Edits to an antibody Fv modelled against beta-L-arabinobiosidase

The target is beta-L-arabinobiosidase (hypBA2) from Bifidobacterium longum subsp. longum, represented by this sequence: TNVDSASKSTTNVAKDADVTGTTYAEKDTNYPAKNAVDGKTVMESFWGTKGSENKTDTLNIKFKDGKQKIDDIRLYFYQSSSSQTISGYAEPANYKLEYQKDDGTWAPIADQVRTPNYAGANYNRIQFTPVETTTIRVTFTPQAGMAVGVKEIEAYNT

The starting Fv has these heavy-chain and light-chain sequences: VH: QVQLVQSGAEVKKPGASVKVSCKAFGYTFTGHYLHWVRQAPGQGLEWVGWINPNSGDTNYAQKFQGRVTMTRDTSISTAYMELSRLRSDDTAVYYCARVRWGYDAFDIWGQGTMVTVSS VL: DIQMTQSPSSVSASVGDRVTIACRASQSISSYLNWYQQRPGKAPQLLIYAASSLQSGVPSRFSGSGSGTDFTLTINSLQPEDFATYYCQQSYWTPWTFGGGTKLEIK

Here is the predicted structure of the unmutated complex.
């Protein structure tokens, strides 16, 4: 949860972000992209890619308050279990983090320290050399035969 | 120092298999994906696939699917690539390379292992 | 698969010259473009990552630029040790793919 980072009084700048430009879930799903930025990490509130025919899908996060300095991203994944009614979800095989530069082009976020360094089943913390940007995006490669569910993405300046 | 040390050169007949090893030194072996890249004599670089040493998960280029197997032994920080049903166009130097997360580049390369396939 | 087209395939230049090498992706790879140097008989070595970021220990005469599909490696004021083969490589989508290489030779 984002509670464990609150010791610095840092605001989650991704909360309620504009998710327009997200590649799949905006069309027609019970698990729309806005669920990834609603401040909830509960299992039933996630952006889901089930049914997507894309090889990857991208979650686009435009900060509501404009340009922000960030150095810390938290990703929370949904995974299905045999006891749940929502099937076919697992953490991604890989994810790529990018920020938008002032000239509108995209760059990878450099010098990342990931905890865990592979995609973890639920919580993932990514720390990096600070960037200033209005927009981040994350591109997910799913595991074979699975879809990706993102319960929340958070961004901080810690 | 951080390095990857590969097994020695191999000469094989067509139809045989080869298993190349790649031992990691100076970093947490399970913390980085390892990739295999090959280079035929006088030619460019060709990606073979990757292994996640933590989980054992793999991903292979379609060209090698069904002939390549990548494994690892975490107790000795060593990755392996086995290529079966060898043919003359498999003659190449095979490199292992470490990927650093974030910028997804090969920041450490093994010295290479020459595999020669000849009748 | 993302094809990487590198040009020229070879270039002949003198010490002190400025050389540029182009690399084009068949589709956008954002800035997931890396450059490697390979001296004869040696493994490749990382020069540039993320299109424009210089790897630690690489001389500042090397620079990279570009995003999307069109990328450039520039070597300012060539030195004798720079005569090698250079490869671009995309890391956006598997299979990761390399350009065909540019052999830089002494004139």
């Amino acid at each position: 949860t984002n509670v464990d980072s609150a010791s610095k009084s840092t605001t989650n700048v991704a909360k309620d972000a504009d998710v327009t430009g997200t590649t799949y879930a905006e069309k027609d799903t019970n698990y729309p992209a806005k669920n990834a930025v609603d401040g909830k990490t509960v299992m039933e509130s996630f952006w889901g890619t089930k049914g997507s025919e894309n090889k990857t899908d991208t979650l686009n996060i435009k900060f509501k308050d404009g340009k922000q300095k960030i150095d810390d991203i938290r990703l929370y994944f949904y995974q299905s279990s045999s006891s749940q009614t929502i099937s076919g979800y697992a953490e991604p095989a890989n994810y790529k983090l990018e920020y938008q530069k002032d000239d509108g082009t995209w760059a990878p976020i450099a010098d990342q320290v990931r905890t865990p360094n592979y995609a973890g089943a639920n919580y993932n913390r990514i720390q990096f050399t600070p960037v200033e940007t209005t927009t981040i995006r994350v591109t997910f490669t799913p595991q074979a035969g699975m879809a990706v569910g993102v319960k929340e993405i958070e961004a901080y300046n810690t | 120092q951080v390095q990857l040390v590969q097994s020695g050169a191999e000469v094989k007949k067509p139809g045989a298999s080869v298993k190349v090893s790649c031992k990691a030194f100076g970093y947490t072996f399970t913390g980085h994906y390892l990739h295999w890249v090959r280079q035929a004599p006088g030619q460019g670089l060709e990606w073979v696939g990757w292994i996640n040493p933590n989980s054992g998960d793999t991903n292979y280029a379609q060209k090698f699917q069904g002939r390549v197997t990548m494994t690892r032994d975490t107790s000795i920080s060593t990755a392996y690539m086995e290529l079966s049903r060898l043919r003359s166009d498999d003659t190449a130097v095979y490199y292992c390379a470490r990927v650093r997360w974030g910028y997804d580049a090969f920041d450490i390369w093994g010295q290479g292992t020459m595999v020669t396939v000849s009748s | 698969d993302i094809q990487m087209t590198q040009s020229p395939s070879s270039v002949s230049a003198s010490v002190g010259d400025r050389v540029t090498i182009a690399c084009r992706a068949s589709q956008s790879i954002s800035s997931y473009l890396n450059w490697y140097q390979q001296r004869p008989g040696k493994a490749p070595q990382l020069l540039i990552y993320a299109a424009s970021s210089l790897q630690s220990g690489v001389p500042s005469r090397f620079s990279g630029s570009g995003s999307g599909t069109d990328f450039t490696l520039t070597i300012n004021s060539l030195q004798p040790e720079d005569f090698a083969t250079y490869y671009c490589q995309q890391s956006y989508w598997t299979p990761w793919t390399f350009g065909g290489g540019t052999k830089l030779e002494i004139k």

The site of interest on the target comprises strand residues A93, N94, K96, L97, E98, P108, R114, R137, T139 and T141, and loop residues K55, T56, P92, I109 to Q112, N117, Y118 and Q143. Numbering is sequential along each chain and follows no antibody scheme. All structures and effects on binding are model predictions, with nothing measured experimentally. Each candidate is built from and compared with the current lead, initially the starting Fv, which the model cannot place reliably on the target.

Candidate 1. According to the model, heavy-chain N54→D / light-chain W93→Y likely has little effect on binding. The edits add a negative charge to CDR-H2 and shrink an aromatic ring in CDR-L3. Placement remains uncertain, so there are no contacts to interpret, and neither edit is kept.

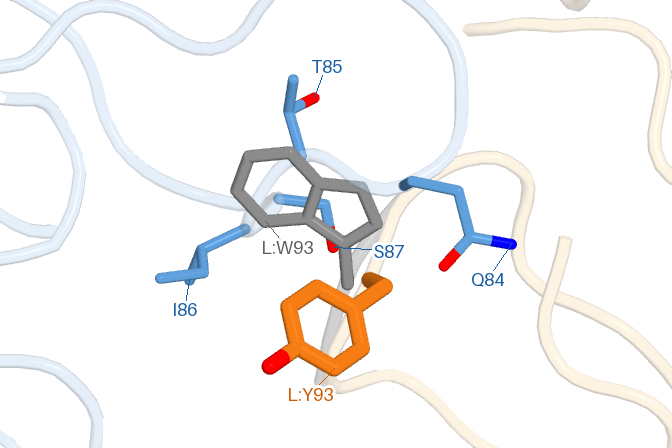
Light-chain W93→Y, with the old binder overlaid on the new pose, shows the old side chain in gray, the new in orange and target Q84, T85, I86 and S87 in blue. Here and below, any dashes link polar atoms that lie close in one sampled model; the text follows the consensus of the predictions, so the two can differ.

Candidate 2. For binding to the target, light-chain S31→N / W93→Y is predicted to be neutral. An amide replaces a hydroxyl in CDR-L1, but the Fv still has no dependable orientation and fares as poorly as the current lead, which stands.

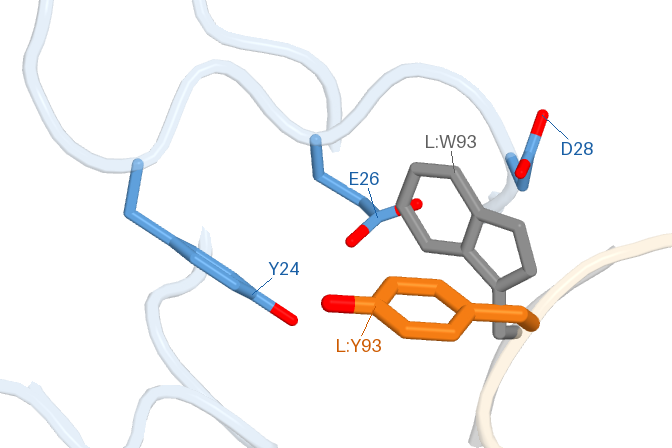
Light-chain W93→Y is shown with target Y24, E26 and D28, the old binder overlaid on the new pose.

Candidate 3. Light-chain S53→R / W93→Y is evaluated for its effect on binding, and the computed call is neutral. The long, positive side chain in CDR-L2 does not settle the Fv on any site, and this equally poor candidate is set aside.

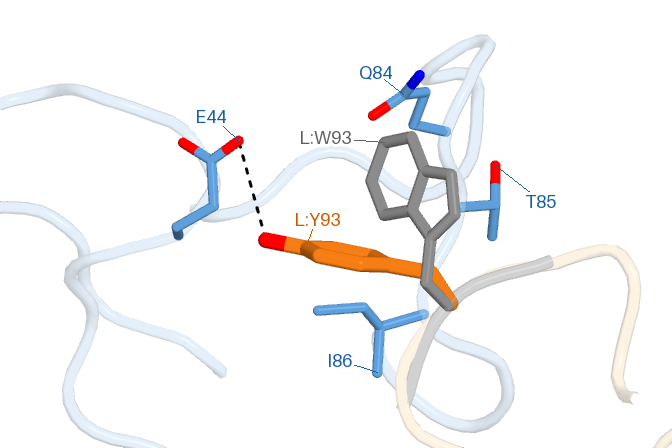
Light-chain W93→Y is shown with target E44, Q84, T85 and I86, the old binder overlaid on the new pose.

Candidate 4. The model suggests that light-chain S30→N / W93→Y leaves binding as poor as before. This polar exchange in CDR-L1, paired with the smaller CDR-L3 ring, again yields no credible interface. The starting Fv remains the current lead.

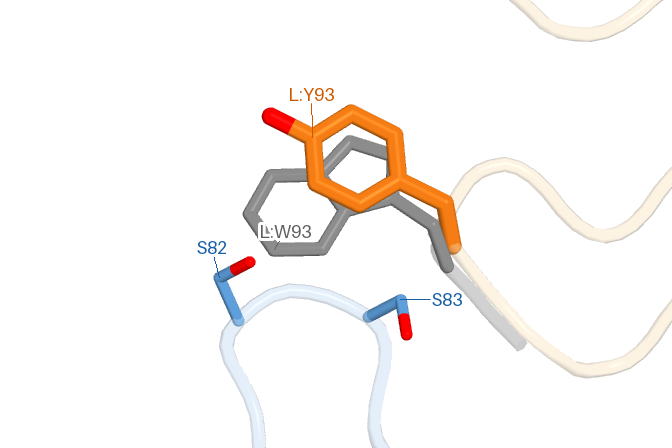
Light-chain W93→Y is shown with target S82 and S83, the old binder overlaid on the new pose.

Candidate 5. For binding, light-chain Q27→E / Y92→W is predicted to be highly beneficial. The Fv now takes a defined position, with light-chain W92 in CDR-L3 lying against target K96 and T139, and light-chain E27 in CDR-L1 grazing target K55. The broad indole plausibly covers the lysine's aliphatic stem and the threonine's methyl group better than tyrosine can, although the edits are not tested separately. This candidate becomes the current lead.

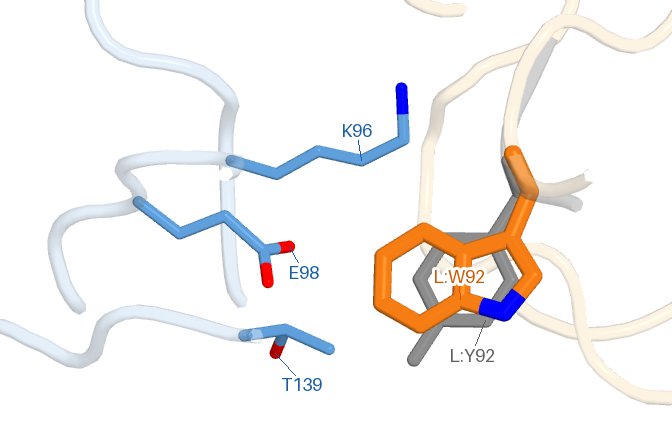
Light-chain Y92→W is shown with target K96, E98 and T139.

Candidate 6. Light-chain W92→Y / W93→Y is assessed for binding, and the prediction is strongly unfavorable. In the current lead, light-chain W92 rests on target K96 and T139, and light-chain W93 on target K55, T56 and T141. With both rings reduced, reliable placement disappears, so light-chain E27 evidently cannot hold the pose without them. The edits are dropped.

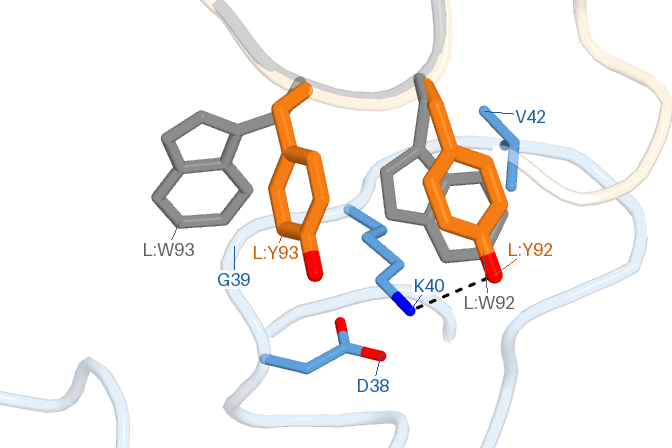
Light-chain W92→Y / W93→Y is shown with target D38, G39, K40 and V42, the old binder overlaid on the new pose.

Candidate 7. According to the model, light-chain S53→R / W93→Y / T94→Y likely makes little difference to binding. Light-chain Y93 keeps the tryptophan's partners, suggesting that candidate 6 suffers mainly from losing light-chain W92. At previously unengaged positions, light-chain R53 meets target A110 and light-chain Y94 brushes target N94. The heavy-chain backbone gains hydrogen bonds to target D111, Q112 and N117, but heavy-chain W101 leaves target R114 and light-chain S31 loses its bond to the target W106 backbone. These shifts may cancel out, and the current lead stands.

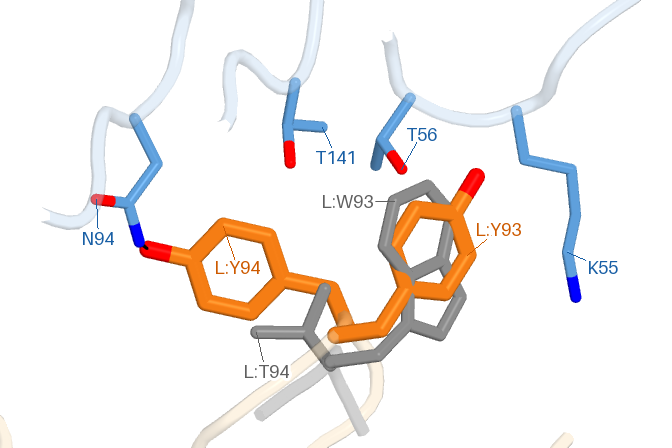
Light-chain W93→Y / T94→Y is shown with target K55, T56, N94 and T141.

Candidate 8. For predicted binding, light-chain E27→Q / W92→Y / W93→E is probably detrimental. Light-chain Q27 has no lasting contact, and the packing of both tryptophans dwindles to glancing contacts, light-chain Y92 with target K96 and light-chain E93 with target K55. A negative charge near these lysines apparently does not replace the lost aromatic surface. None of the edits is kept.

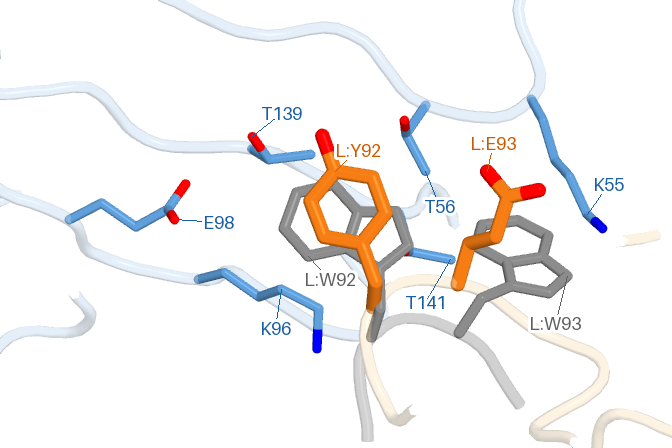
Light-chain W92→Y / W93→E is shown with target K55, T56, K96, E98, T139 and T141.

Candidate 9. Heavy-chain D57→N / light-chain S53→R / W93→Y / T94→Y is evaluated for binding, and the computed call is favorable. Light-chain Y93 retains target K55 and T56 but not T141, while light-chain R53 and Y94 just reach target A110 and N94, respectively. Only the removal of a negative charge in CDR-H2 distinguishes this from candidate 7, which points to that edit in this background. The contacts do not explain the gain, since neither heavy-chain D57 nor N57 engages the target consistently here. All four edits enter the current lead.

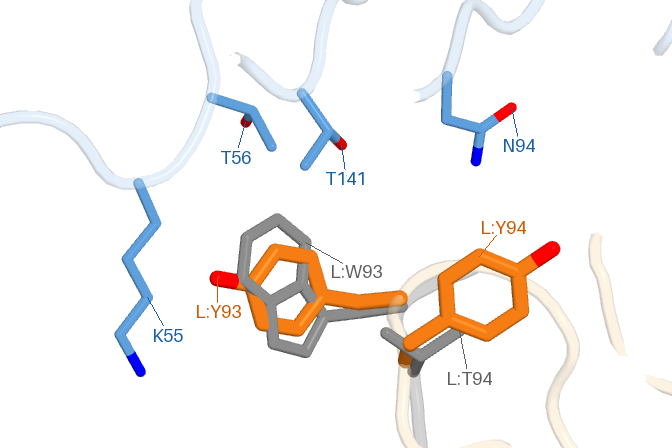
Light-chain W93→Y / T94→Y is drawn with target K55, T56, N94 and T141.

Candidate 10. The model indicates that heavy-chain N57→D / light-chain W96→Y likely leaves binding about the same. In CDR-L3, light-chain Y96 hydrogen-bonds to target N94, where tryptophan had no stable partner. Heavy-chain position 57 stays out of contact, while other heavy-chain residues gain bonds to target N117, Y118 and the I109 backbone. The restored aspartate may offset these additions. The current lead is unchanged.

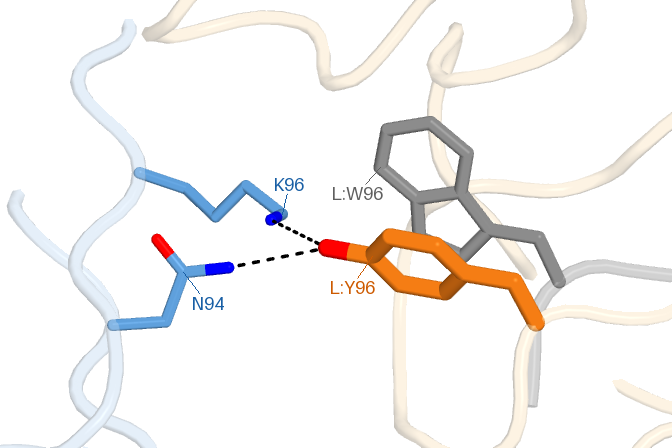
Light-chain W96→Y is shown with target N94 and K96.

Candidate 11. For binding, heavy-chain R100→W / light-chain Y93→T is expected to be neutral. Neither residue at heavy-chain position 100, in CDR-H3, makes a persistent contact. Light-chain T93 only skims target K55 and T56, where tyrosine packed, while CDR-H1 and CDR-H2 gain contacts around target N117 and Y118. A ring at light-chain position 93 thus seems dispensable, but the candidate is not adopted.

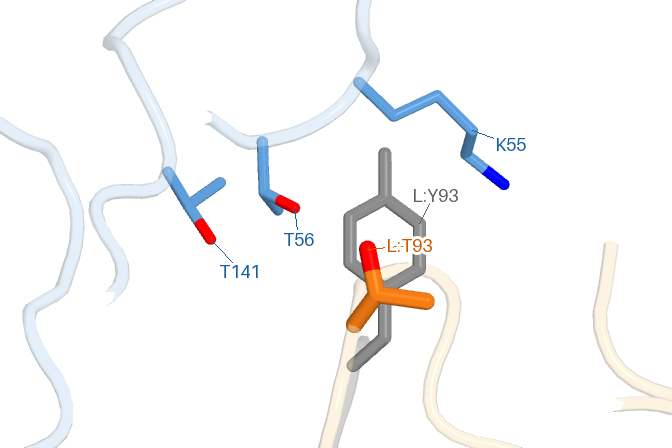
Light-chain Y93→T is shown with target K55, T56 and T141.

Candidate 12. Heavy-chain G102→A / light-chain Y93→T / W96→Y is assessed for binding, and the prediction is favorable. Heavy-chain A102 in CDR-H3 sits against target Q112, where glycine only grazed target P108, I109 and Q112; its methyl may fill a gap and stiffen the loop. Light-chain T93 keeps just a slight contact with target T56, and light-chain Y96 edges up to target N94 and K96. Heavy-chain G31, Y33 and Y103 gain contacts with target N117, Y118 and I109, respectively, while heavy-chain D104 loses its salt bridge to target K96. No single edit can be credited, and all three join the current lead.

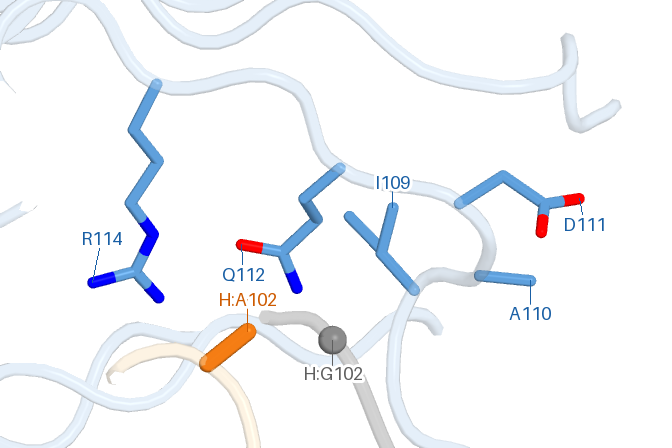
Heavy-chain G102→A is shown with target I109, A110, D111, Q112 and R114.

Candidate 13. According to the model, heavy-chain G31→S likely has no appreciable effect on binding. The backbone at this CDR-H1 position keeps its hydrogen bond to target N117 and, along with heavy-chain H32 and Y33, now bonds to target Y118. Light-chain Y32 also bonds to the target L97 backbone. The additions bring no clear advantage, perhaps because they merely replace bonds to water, and glycine stays.

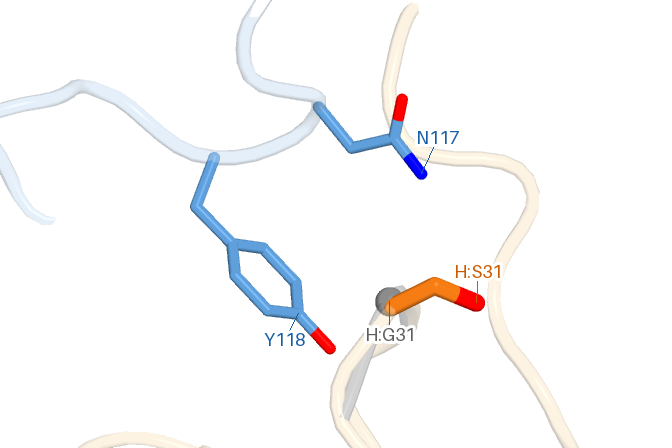
Heavy-chain G31→S is shown with target N117 and Y118.

Candidate 14. For binding, heavy-chain W101→Y is predicted to be neutral. The CDR-H3 tryptophan lies across target Q112, R114 and N117. Tyrosine gives up the first of these, keeps the others and hydrogen-bonds to the target R114 backbone, while light-chain Y94 loses its backbone bond to target K55. The trade appears even, and the edit is not kept.

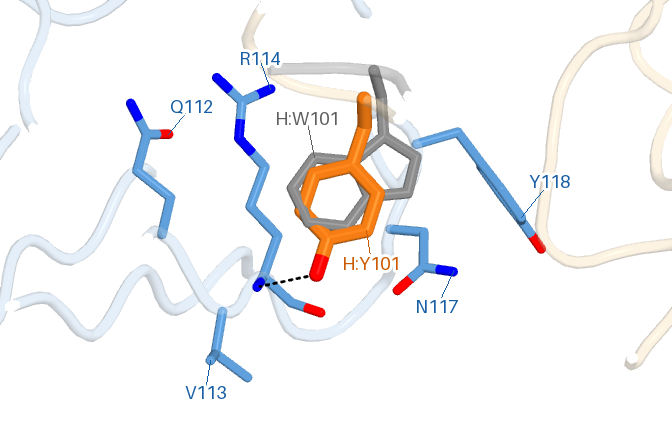
Heavy-chain W101→Y is shown with target Q112, V113, R114, N117 and Y118.

Candidate 15. Heavy-chain W101→T / light-chain Y94→L is evaluated for binding, and the computed call is strongly unfavorable. Threonine loses target Q112 but still meets target R114 and N117, hydrogen-bonding to the latter. Leucine keeps target T141 but lacks the bonds that light-chain Y94 makes to target N94 and, through its backbone, K55. Although CDR-H1 gains contacts, heavy-chain N57 loses a bond to target Q143, light-chain Y32 leaves target E98, and light-chain W92 loses its backbone bond to target K96. Removing either ring could underlie this wider loosening, and both edits are discarded.

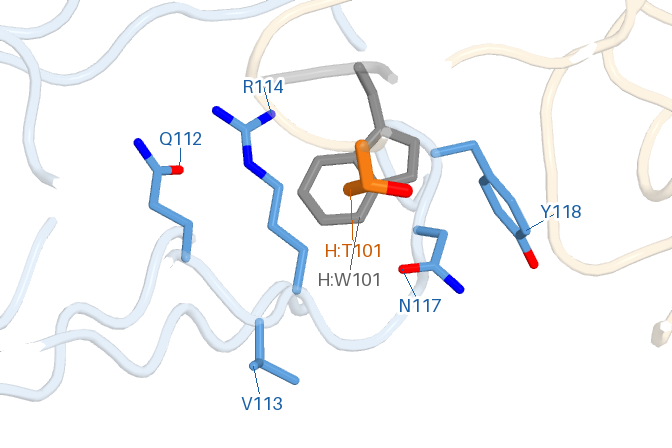
Heavy-chain W101→T is shown with target Q112, V113, R114, N117 and Y118.

Candidate 16. The model suggests that heavy-chain W101→H likely enhances binding. Histidine leaves target Q112 and R114 to nestle against target N117 and Y118, and heavy-chain H32 gains a hydrogen bond to target N117. A compact, polar ring plausibly fits beside this amide and phenol better than tryptophan or tyrosine, while offering a flat face that threonine lacks. The edit is carried into the current lead.

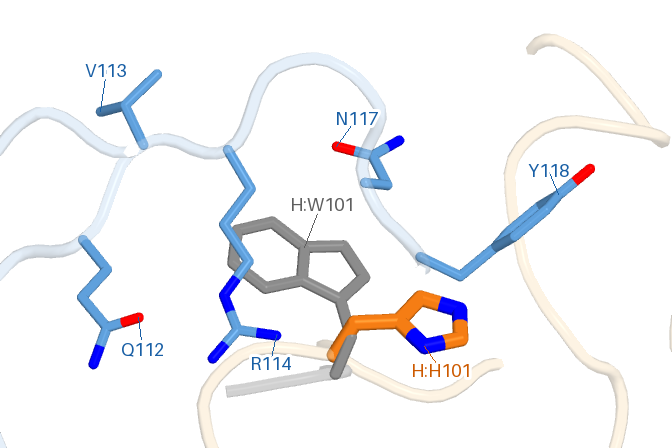
Heavy-chain W101→H is shown with target Q112, V113, R114, N117 and Y118.

Candidate 17. For binding, heavy-chain W50→M / H101→E is predicted to be detrimental. Methionine in CDR-H2 loses the tryptophan's packing against target A93, and glutamate loses the histidine's hold on target N117 and Y118. Backbone bonds from heavy-chain T30 to target Y118 and light-chain W92 to target K96 also disappear, despite new contacts from heavy-chain Y33 and N54. Flexible chains seem poor substitutes for one or both rings, and the current lead stands.

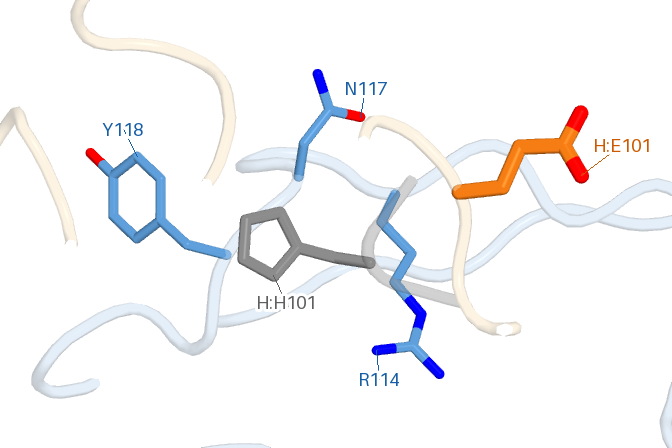
Heavy-chain H101→E is shown with target R114, N117 and Y118.

The best design overall is candidate 16, which has a confidently modelled interface and is predicted to bind far better than the starting Fv. It carries heavy-chain D57→N / W101→H / G102→A and light-chain Q27→E / S53→R / Y92→W / W93→T / T94→Y / W96→Y.

Its sequences are: VH: QVQLVQSGAEVKKPGASVKVSCKAFGYTFTGHYLHWVRQAPGQGLEWVGWINPNSGNTNYAQKFQGRVTMTRDTSISTAYMELSRLRSDDTAVYYCARVRHAYDAFDIWGQGTMVTVSS VL: DIQMTQSPSSVSASVGDRVTIACRASESISSYLNWYQQRPGKAPQLLIYAASRLQSGVPSRFSGSGSGTDFTLTINSLQPEDFATYYCQQSWTYPYTFGGGTKLEIK

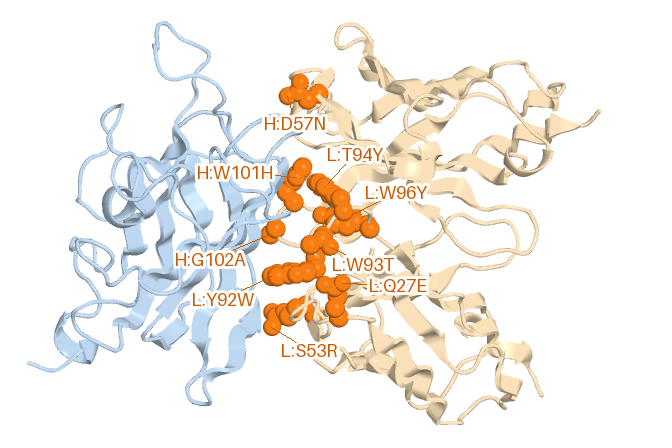
The final complex shows the target in pale blue and the Fv in pale orange, with side chains that differ from the start as orange spheres.

On the light-chain side, the predictions favor aromatic cover around target K96. Light-chain position 92 does best as tryptophan, against target K96 and T139, supported by light-chain Y32 over target K96, E98 and P108. Tyrosine appears to suit light-chain position 94, where it combines packing against target T141 with a hydrogen bond to target N94. Light-chain R53 forms a salt bridge with target D111 in the final model, though its benefit is never isolated. Light-chain position 93 tolerates tryptophan, tyrosine or threonine.

On the heavy-chain side, the predictions favor a small polar ring at position 101, which joins CDR-H1 around target N117 and Y118, and neutral asparagine at position 57, which ends up bonded to target Q143. Heavy-chain A102 adds a methyl against target Q112, heavy-chain Y103 bonds to the backbone of the same target loop, and heavy-chain W50 covers target A93. The modelled outcomes argue against shrinking light-chain W92 or putting non-aromatic residues at heavy-chain positions 50 and 101 or light-chain position 94, although each of these warnings rests on combined edits.